The starting design is an 82-residue minibinder that lays its first and third helices across a largely helical face of its target, a DinB-like domain-containing protein from unclassified candidate division Zixibacteria.

Target sequence: MSYRDQLLYMLRNNQQVMKKLIDDISEEESLERGQHGFNHIRWHLGHLLYAAGYSYSLLDEGYDEYKQYKEAFGGGSEIPEETSAYPSMVELREKMYDIHQRMIQAMEKTSDDVLIREVGEEDKKAPAWFTINFLSMHEFYHAGQITQICKILKRERPFG

Starting binder sequence: MSDYKEFLSNLSNQLRINRKFVKEFGLKDLEKKMQKVIDFLEEISKNGGDLTDEELFEFDKEFEELFEKLQDAYVERNGIKF

Predicted structure:
Amino acid sequence: MSYRDQLLYMLRNNQQVMKKLIDDISEEESLERGQHGFNHIRWHLGHLLYAAGYSYSLLDEGYDEYKQYKEAFGGGSEIPEETSAYPSMVELREKMYDIHQRMIQAMEKTSDDVLIREVGEEDKKAPAWFTINFLSMHEFYHAGQITQICKILKRERPFG
Amino acid sequence: MSDYKEFLSNLSNQLRINRKFVKEFGLKDLEKKMQKVIDFLEEISKNGGDLTDEELFEFDKEFEELFEKLQDAYVERNGIKF
């Protein structure tokens, strides 16, 4: 299986998993923090949108819309007590579905030369396919966090 | 339960693909840790996929440790942290 085929498999799988996980999550549920105050679902989705946008930018020069999410949702960002200025779950979900579709379409059409192009920061660079591979796993990791939060929320509610 | 079972099955497949890359990089300790998690996920799938809260907590801890090591390995190569 080529790197392109493996990446497409992972991207399509992540798209299906993510849509199923977040399609029905309400605005209120997305801000609930568990018993221990872990990052809520909306933070995880914003964080994933930021990372997915970066990954897509490796295949579409000039795309920089993901940068708007860095401060609110970047690694190590703090979760504010007041969330009225936060992007809504509807906005984040729609953007996530859009970026997934763009990424898969771009991966199907991009040349091998783009995939082997060295990308990174400062003196550290690796092929774009390497970074895309990691960020696909990163998405799966945070999908797992969303899954656990969803399971916790079902247990905190009356049965039946 | 289908959503959680599908998630775990997909994660197992993703880990197998990533393990091939980790193996190509020669990271034997990380490859062994990935295999441990893969084996755990396969046992869950074969046994009907029901986890106690304790088992789920232990899996979450193991996977979090694995992902942190994977992230460190990728950051070492490309300088990008998320």

Binder helix 1 runs along target Y9, M10, M137 and F140, while helix 3 covers target F130, F134 and Y141. All structures and effects on binding here are computed, reflecting a prediction model's judgment of the interface rather than measurement. Each variant makes one substitution in the working design, the best binder so far, and is compared with it.

## N78T

Binder N78, on helix 3, touches target F130 and hydrogen-bonds to target T131. What does threonine do here?

It is predicted to be advantageous, and N78T joins the working design. T78 trades those contacts for a backbone hydrogen bond with target E121, and binder L70 gains contact with target F134. The benefit may come from helix 3 settling differently.

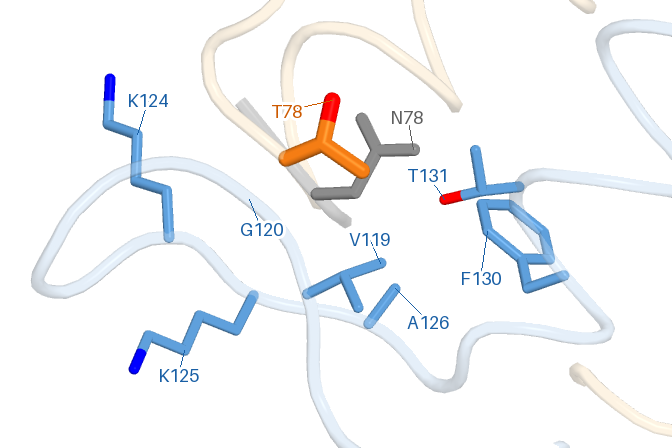
N78T near target K125, F130 and T131, with the old side chain gray, the new one orange and target residues blue. These views use one predicted model apiece and draw its polar contacts as dashes; a bond that most other predictions lack is treated as absent in the text.

## N18L

On helix 1, binder N18 hydrogen-bonds to target N133 and rests against target M137. How does nonpolar leucine fare?

The substitution is predicted to be tolerated, and the working design stays as it is. Leucine lies against both residues, so added nonpolar contact may offset the lost bond.

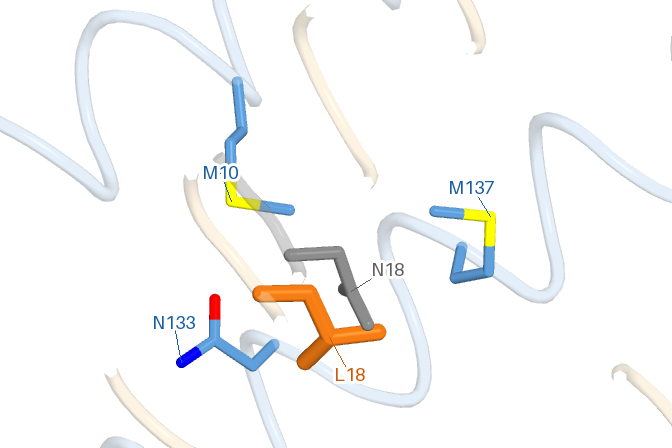
N18L beside target M10, N133 and M137.

## R77K

Binder R77, on helix 3, leans on target F130 and shares a backbone hydrogen bond with target K125. Does switching to lysine matter?

Predicted binding is about the same, so arginine stays. Lysine keeps both interactions, which apparently do not need arginine's particular tip.

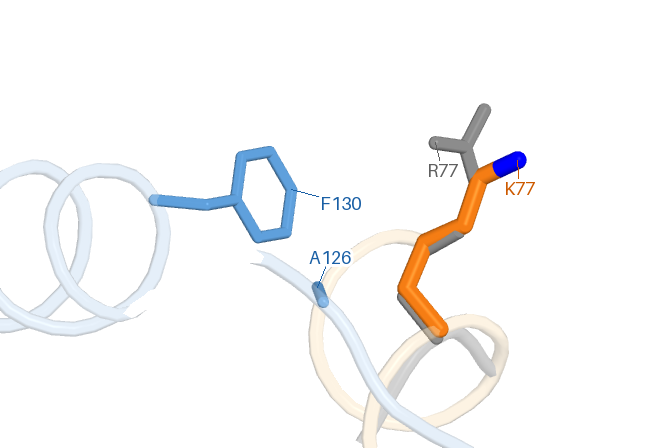
R77K beside target A126 and F130.

## Q14N

Binder Q14, on helix 1, touches target M10 and F140 and hydrogen-bonds to the target's N14 and M10 backbone. What if its side chain is one carbon shorter?

This variant is predicted to bind more tightly, and Q14N is carried forward. Asparagine gives up the backbone bond, keeps the other contacts and adds a hydrogen bond to target N13, a plausible source of the gain.

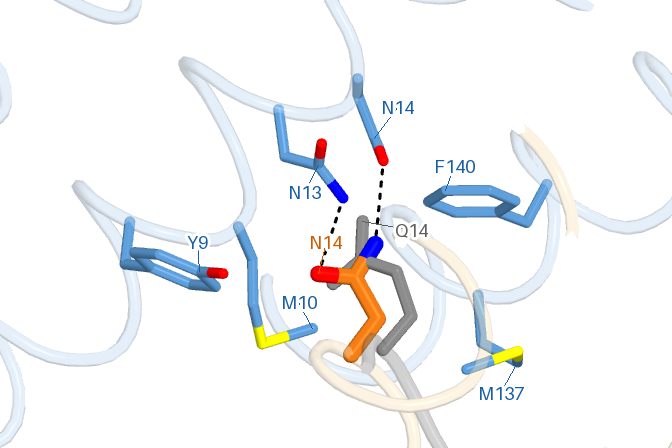
Q14N among target M10, N13, N14 and F140.

## F7A

The ring of binder F7, on helix 1, covers target V17, F140, A143 and G144. What follows from putting alanine there?

The design is less likely to bind, by the model, so phenylalanine stays. Alanine only grazes target F140, and binder N10 and N14 lose contact with that residue. A methyl group is probably too small for this hydrophobic patch.

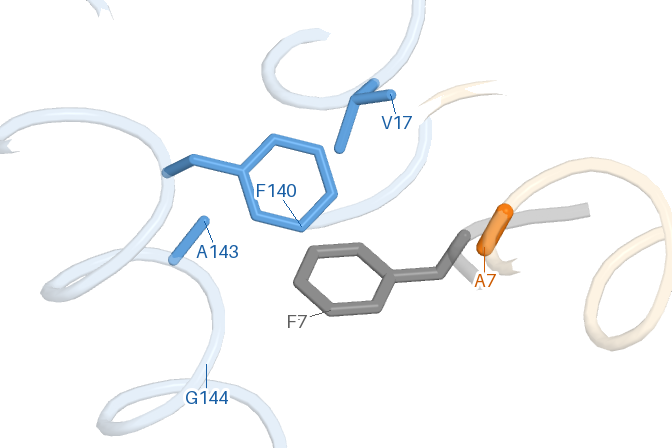
F7A facing target V17, F140, A143 and G144.

## L27A

Binder L27 sits in a loop and just brushes target F130. Does trimming it to alanine make a difference?

The trim is predicted to be damaging and is dropped. Alanine has no consistent target contact, and binder F25 and L70 part from target W129 and F134, respectively. Although new contacts appear elsewhere, these losses suggest that leucine helps position nearby binder side chains.

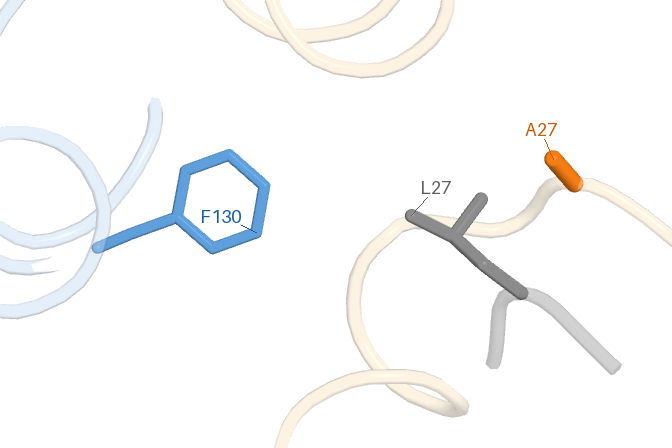
L27A near target F130.

## L15V

Binder L15, on helix 1, rests against target M137. How does the smaller valine compare?

It is predicted to bind more weakly, and leucine remains. Valine scarcely reaches the methionine, probably because it is shorter and branches nearer the backbone.

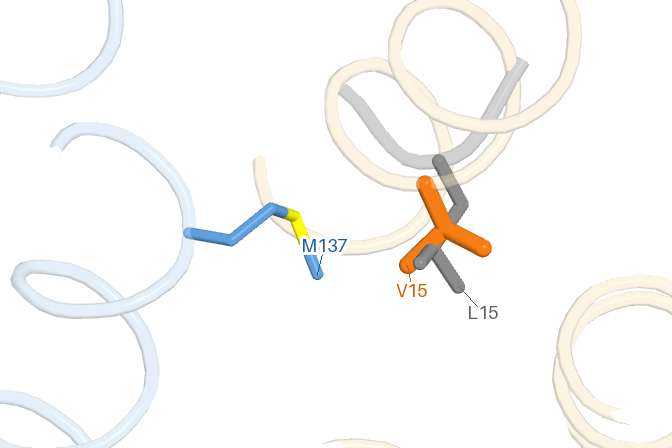
L15V beside target M137.

## E64R

Binder E64, on helix 3, touches and hydrogen-bonds to target Y141. What happens when arginine reverses its charge?

The model sees little difference, and glutamate stays. Arginine loses the bond but still lies against the tyrosine, suggesting that neither bond nor charge is decisive.

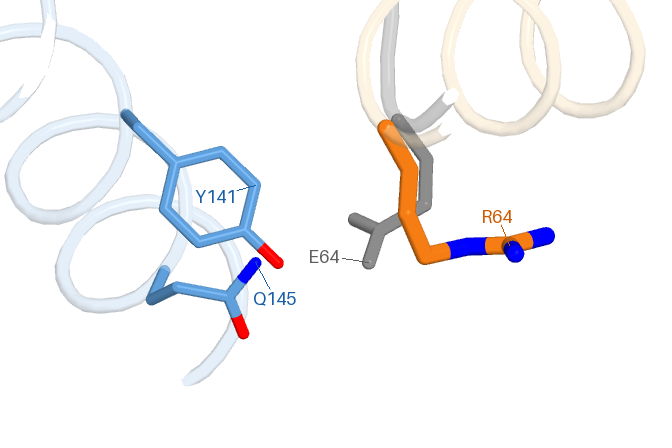
E64R near target Y141 and Q145.

## L70H

Binder L70, on helix 3, contacts target F134 and M137. What does histidine's polar ring do in this setting?

The variant is predicted to bind far more tightly, and L70H enters the working design. Histidine keeps both contacts and also meets target Y141, hydrogen-bonding to it as binder E64 ceases to. A flat ring may suit this aromatic and methionine surface better than branched leucine.

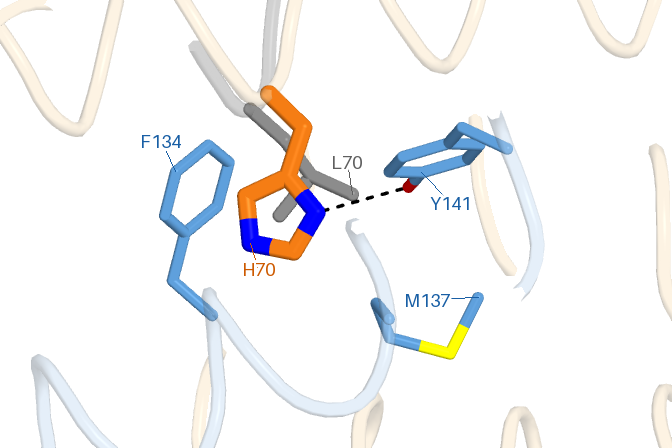
L70H among target F134, M137 and Y141.

## L15F

Binder L15 still lies against target M137. What about a larger hydrophobic residue, phenylalanine?

It is predicted to be severely damaging and is discarded. The ring still touches the methionine, so the contacts do not explain the drop. Together with the valine result, this suggests a site suited to leucine's size and shape.

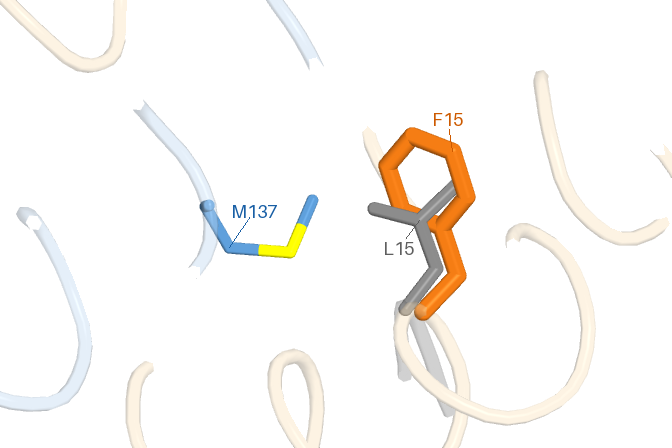
L15F beside target M137.

## F67N

Binder F67, on helix 3, spans target H138, Y141 and H142. How does a small, polar asparagine fare there?

Predicted binding holds about level, and the working design is unchanged. Asparagine retains only the contact with target Y141, implying that touching the histidines adds little.

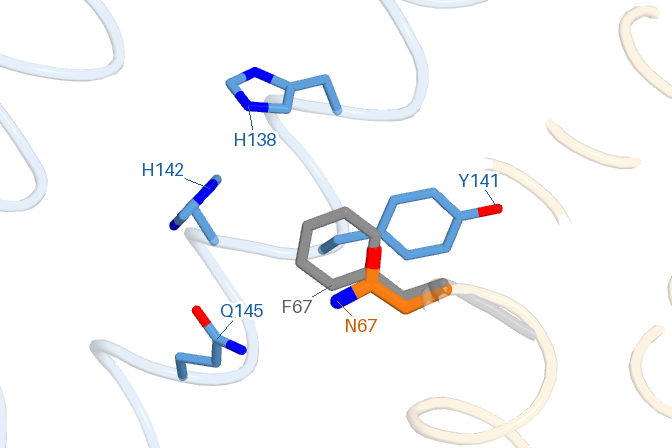
F67N near target H138, Y141 and H142.

## N10F

Binder N10, on helix 1, touches target V17 and F140. What comes of placing phenylalanine against them?

The effect is predicted to be neutral, so asparagine stays. The ring keeps those contacts and extends to target N13 and Q16, but covering polar side chains with a nonpolar group may earn little.

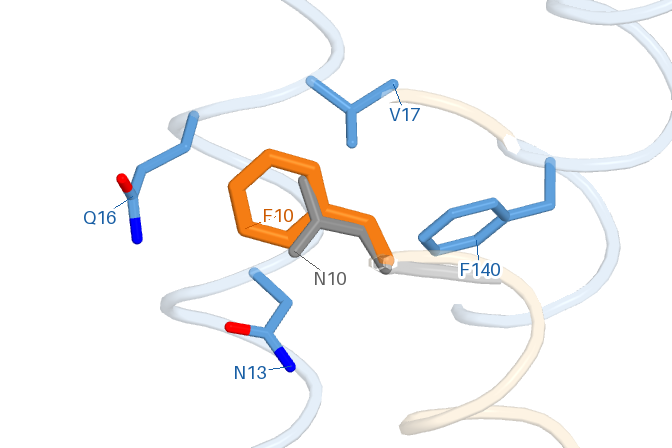
N10F facing target N13, Q16, V17 and F140.

## H70F

Binder H70 contacts target F134, M137 and Y141, hydrogen-bonding to the last. What if phenylalanine takes its place?

The design is about as likely to bind, by the model, and histidine is retained. Phenylalanine leaves the tyrosine and touches target F130, N133, F134 and M137. An aromatic ring, more than that hydrogen bond, therefore seems to explain the advantage over leucine.

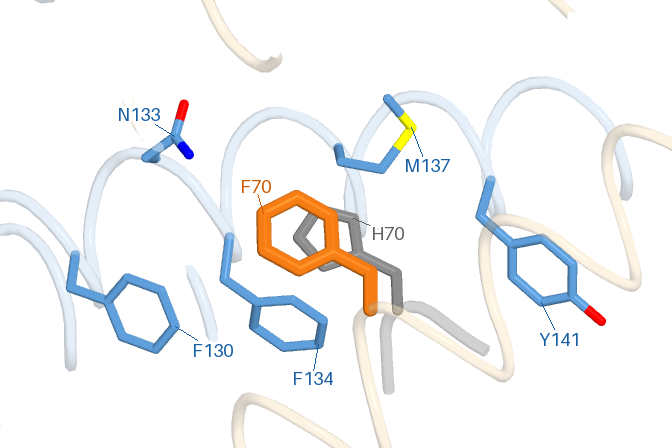
H70F among target F130, N133, F134, M137 and Y141.

## D60T

Binder D60, on helix 3, sits against target Q148 and hydrogen-bonds to it. Does uncharged threonine alter the picture?

It is predicted to be tolerated, but is not adopted. Threonine preserves the hydrogen bond, so a negative charge appears unnecessary.

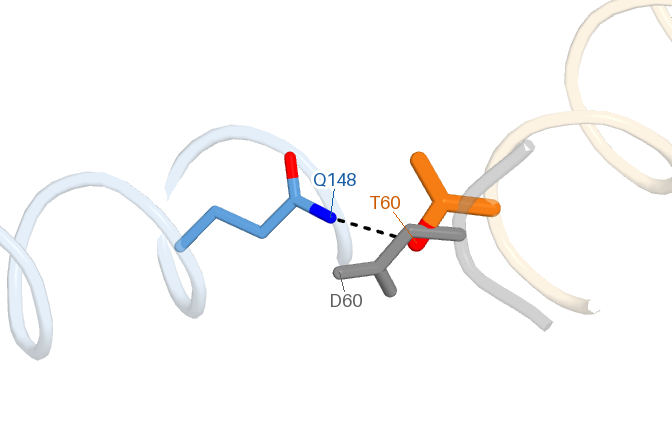
D60T beside target Q148.

## N18S

Binder N18 now touches target M10 and M137 and hydrogen-bonds to the side chain and backbone of target N133. How does serine compare?

Predicted binding hardly moves, and asparagine remains. Serine keeps a bond to target N133 and contact with target M137. As with leucine, staying in touch with that pair may be enough.

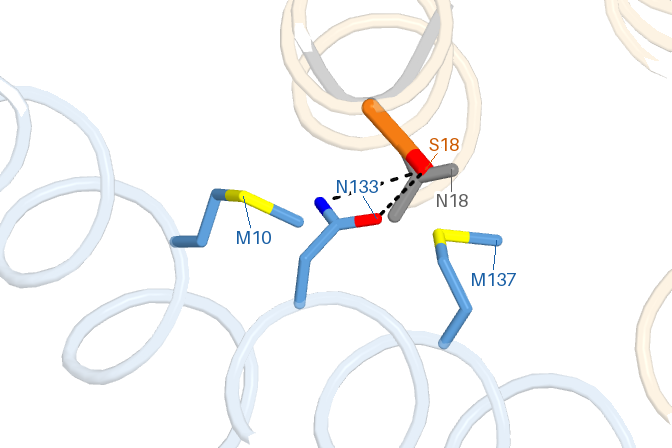
N18S beside target M10, N133 and M137.

## N14E

Binder N14 contacts target M10 and F140 and hydrogen-bonds to the target's N13, N14 and M10 backbone. What does the longer, charged glutamate do?

The model rates it about equal, leaving the working design alone. Glutamate keeps the nonpolar contacts and bonds to target N13 and S136. Since it is as long as the original glutamine, the bond to target N13 looks more relevant than length.

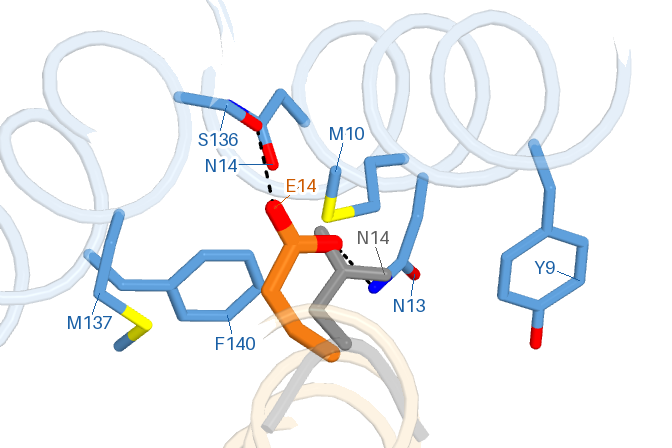
N14E among target M10, N13, N14, S136 and F140.

## L56E

Binder L56, on helix 3, lies along target K151. What happens with glutamate opposite this lysine?

No clear change in binding is predicted, so leucine stays. Glutamate keeps the contact and forms a salt bridge, whose benefit may be cancelled by the cost of drawing both charges away from water.

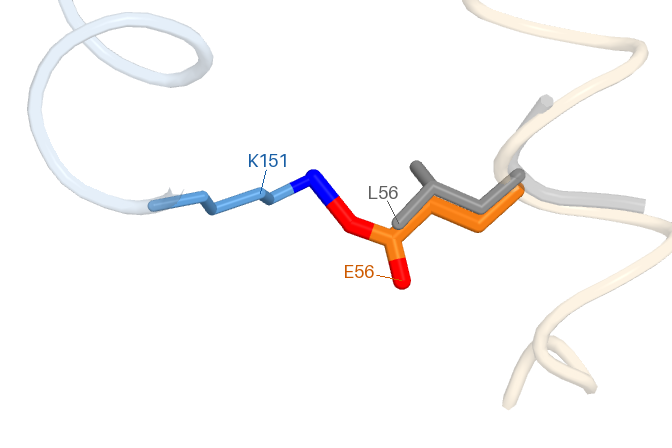
L56E beside target K151.

## F25M

Binder F25, on helix 1, nestles against target P127, W129 and F130. How does flexible methionine fare?

It is predicted to be tolerated, without displacing phenylalanine from the working design. Methionine reaches the same residues, suggesting that hydrophobic bulk suffices here without a ring.

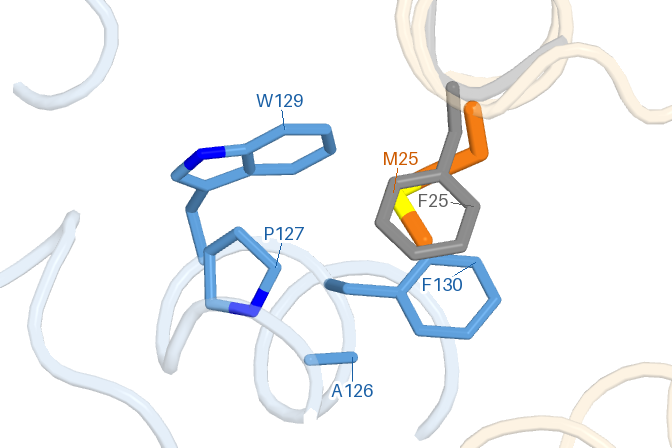
F25M against target P127, W129 and F130.

## The final design and what the target wants

The best design overall carries N78T, Q14N and L70H, and is predicted to bind far more tightly than the start.

Final binder sequence: MSDYKEFLSNLSNNLRINRKFVKEFGLKDLEKKMQKVIDFLEEISKNGGDLTDEELFEFDKEFEELFEKHQDAYVERTGIKF

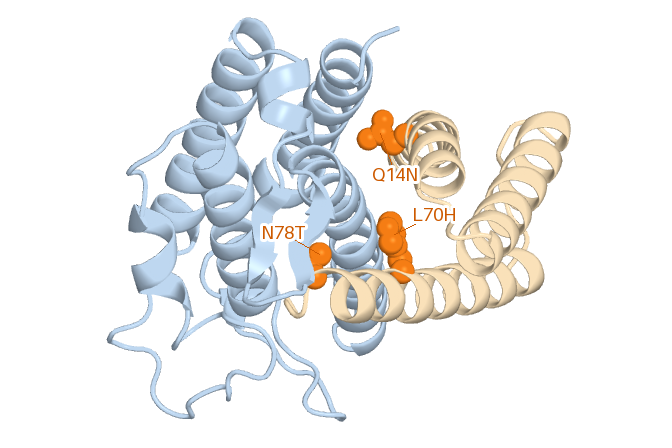
The final complex, with the target pale blue, the binder pale orange and the side chains from N78T, Q14N and L70H as orange spheres.

The predictions favor a binder that fits the target's hydrophobic surface around F134, M137, F140 and Y141. On the binder, that means a large side chain such as phenylalanine at 7, leucine at 15, a supporting leucine at 27, and an aromatic ring, histidine or phenylalanine, at 70. They also favor threonine over asparagine at binder position 78, and a polar residue at 14 that hydrogen-bonds to target N13.

By the model, the things to avoid are cutting binder F7 or L27 back to alanine and resizing binder L15 to valine or phenylalanine. Binder positions 10, 18, 25, 56, 60, 64, 67 and 77 accept the substitutions tried, but neither wider contact at 10 nor a salt bridge at 56 improves predicted binding.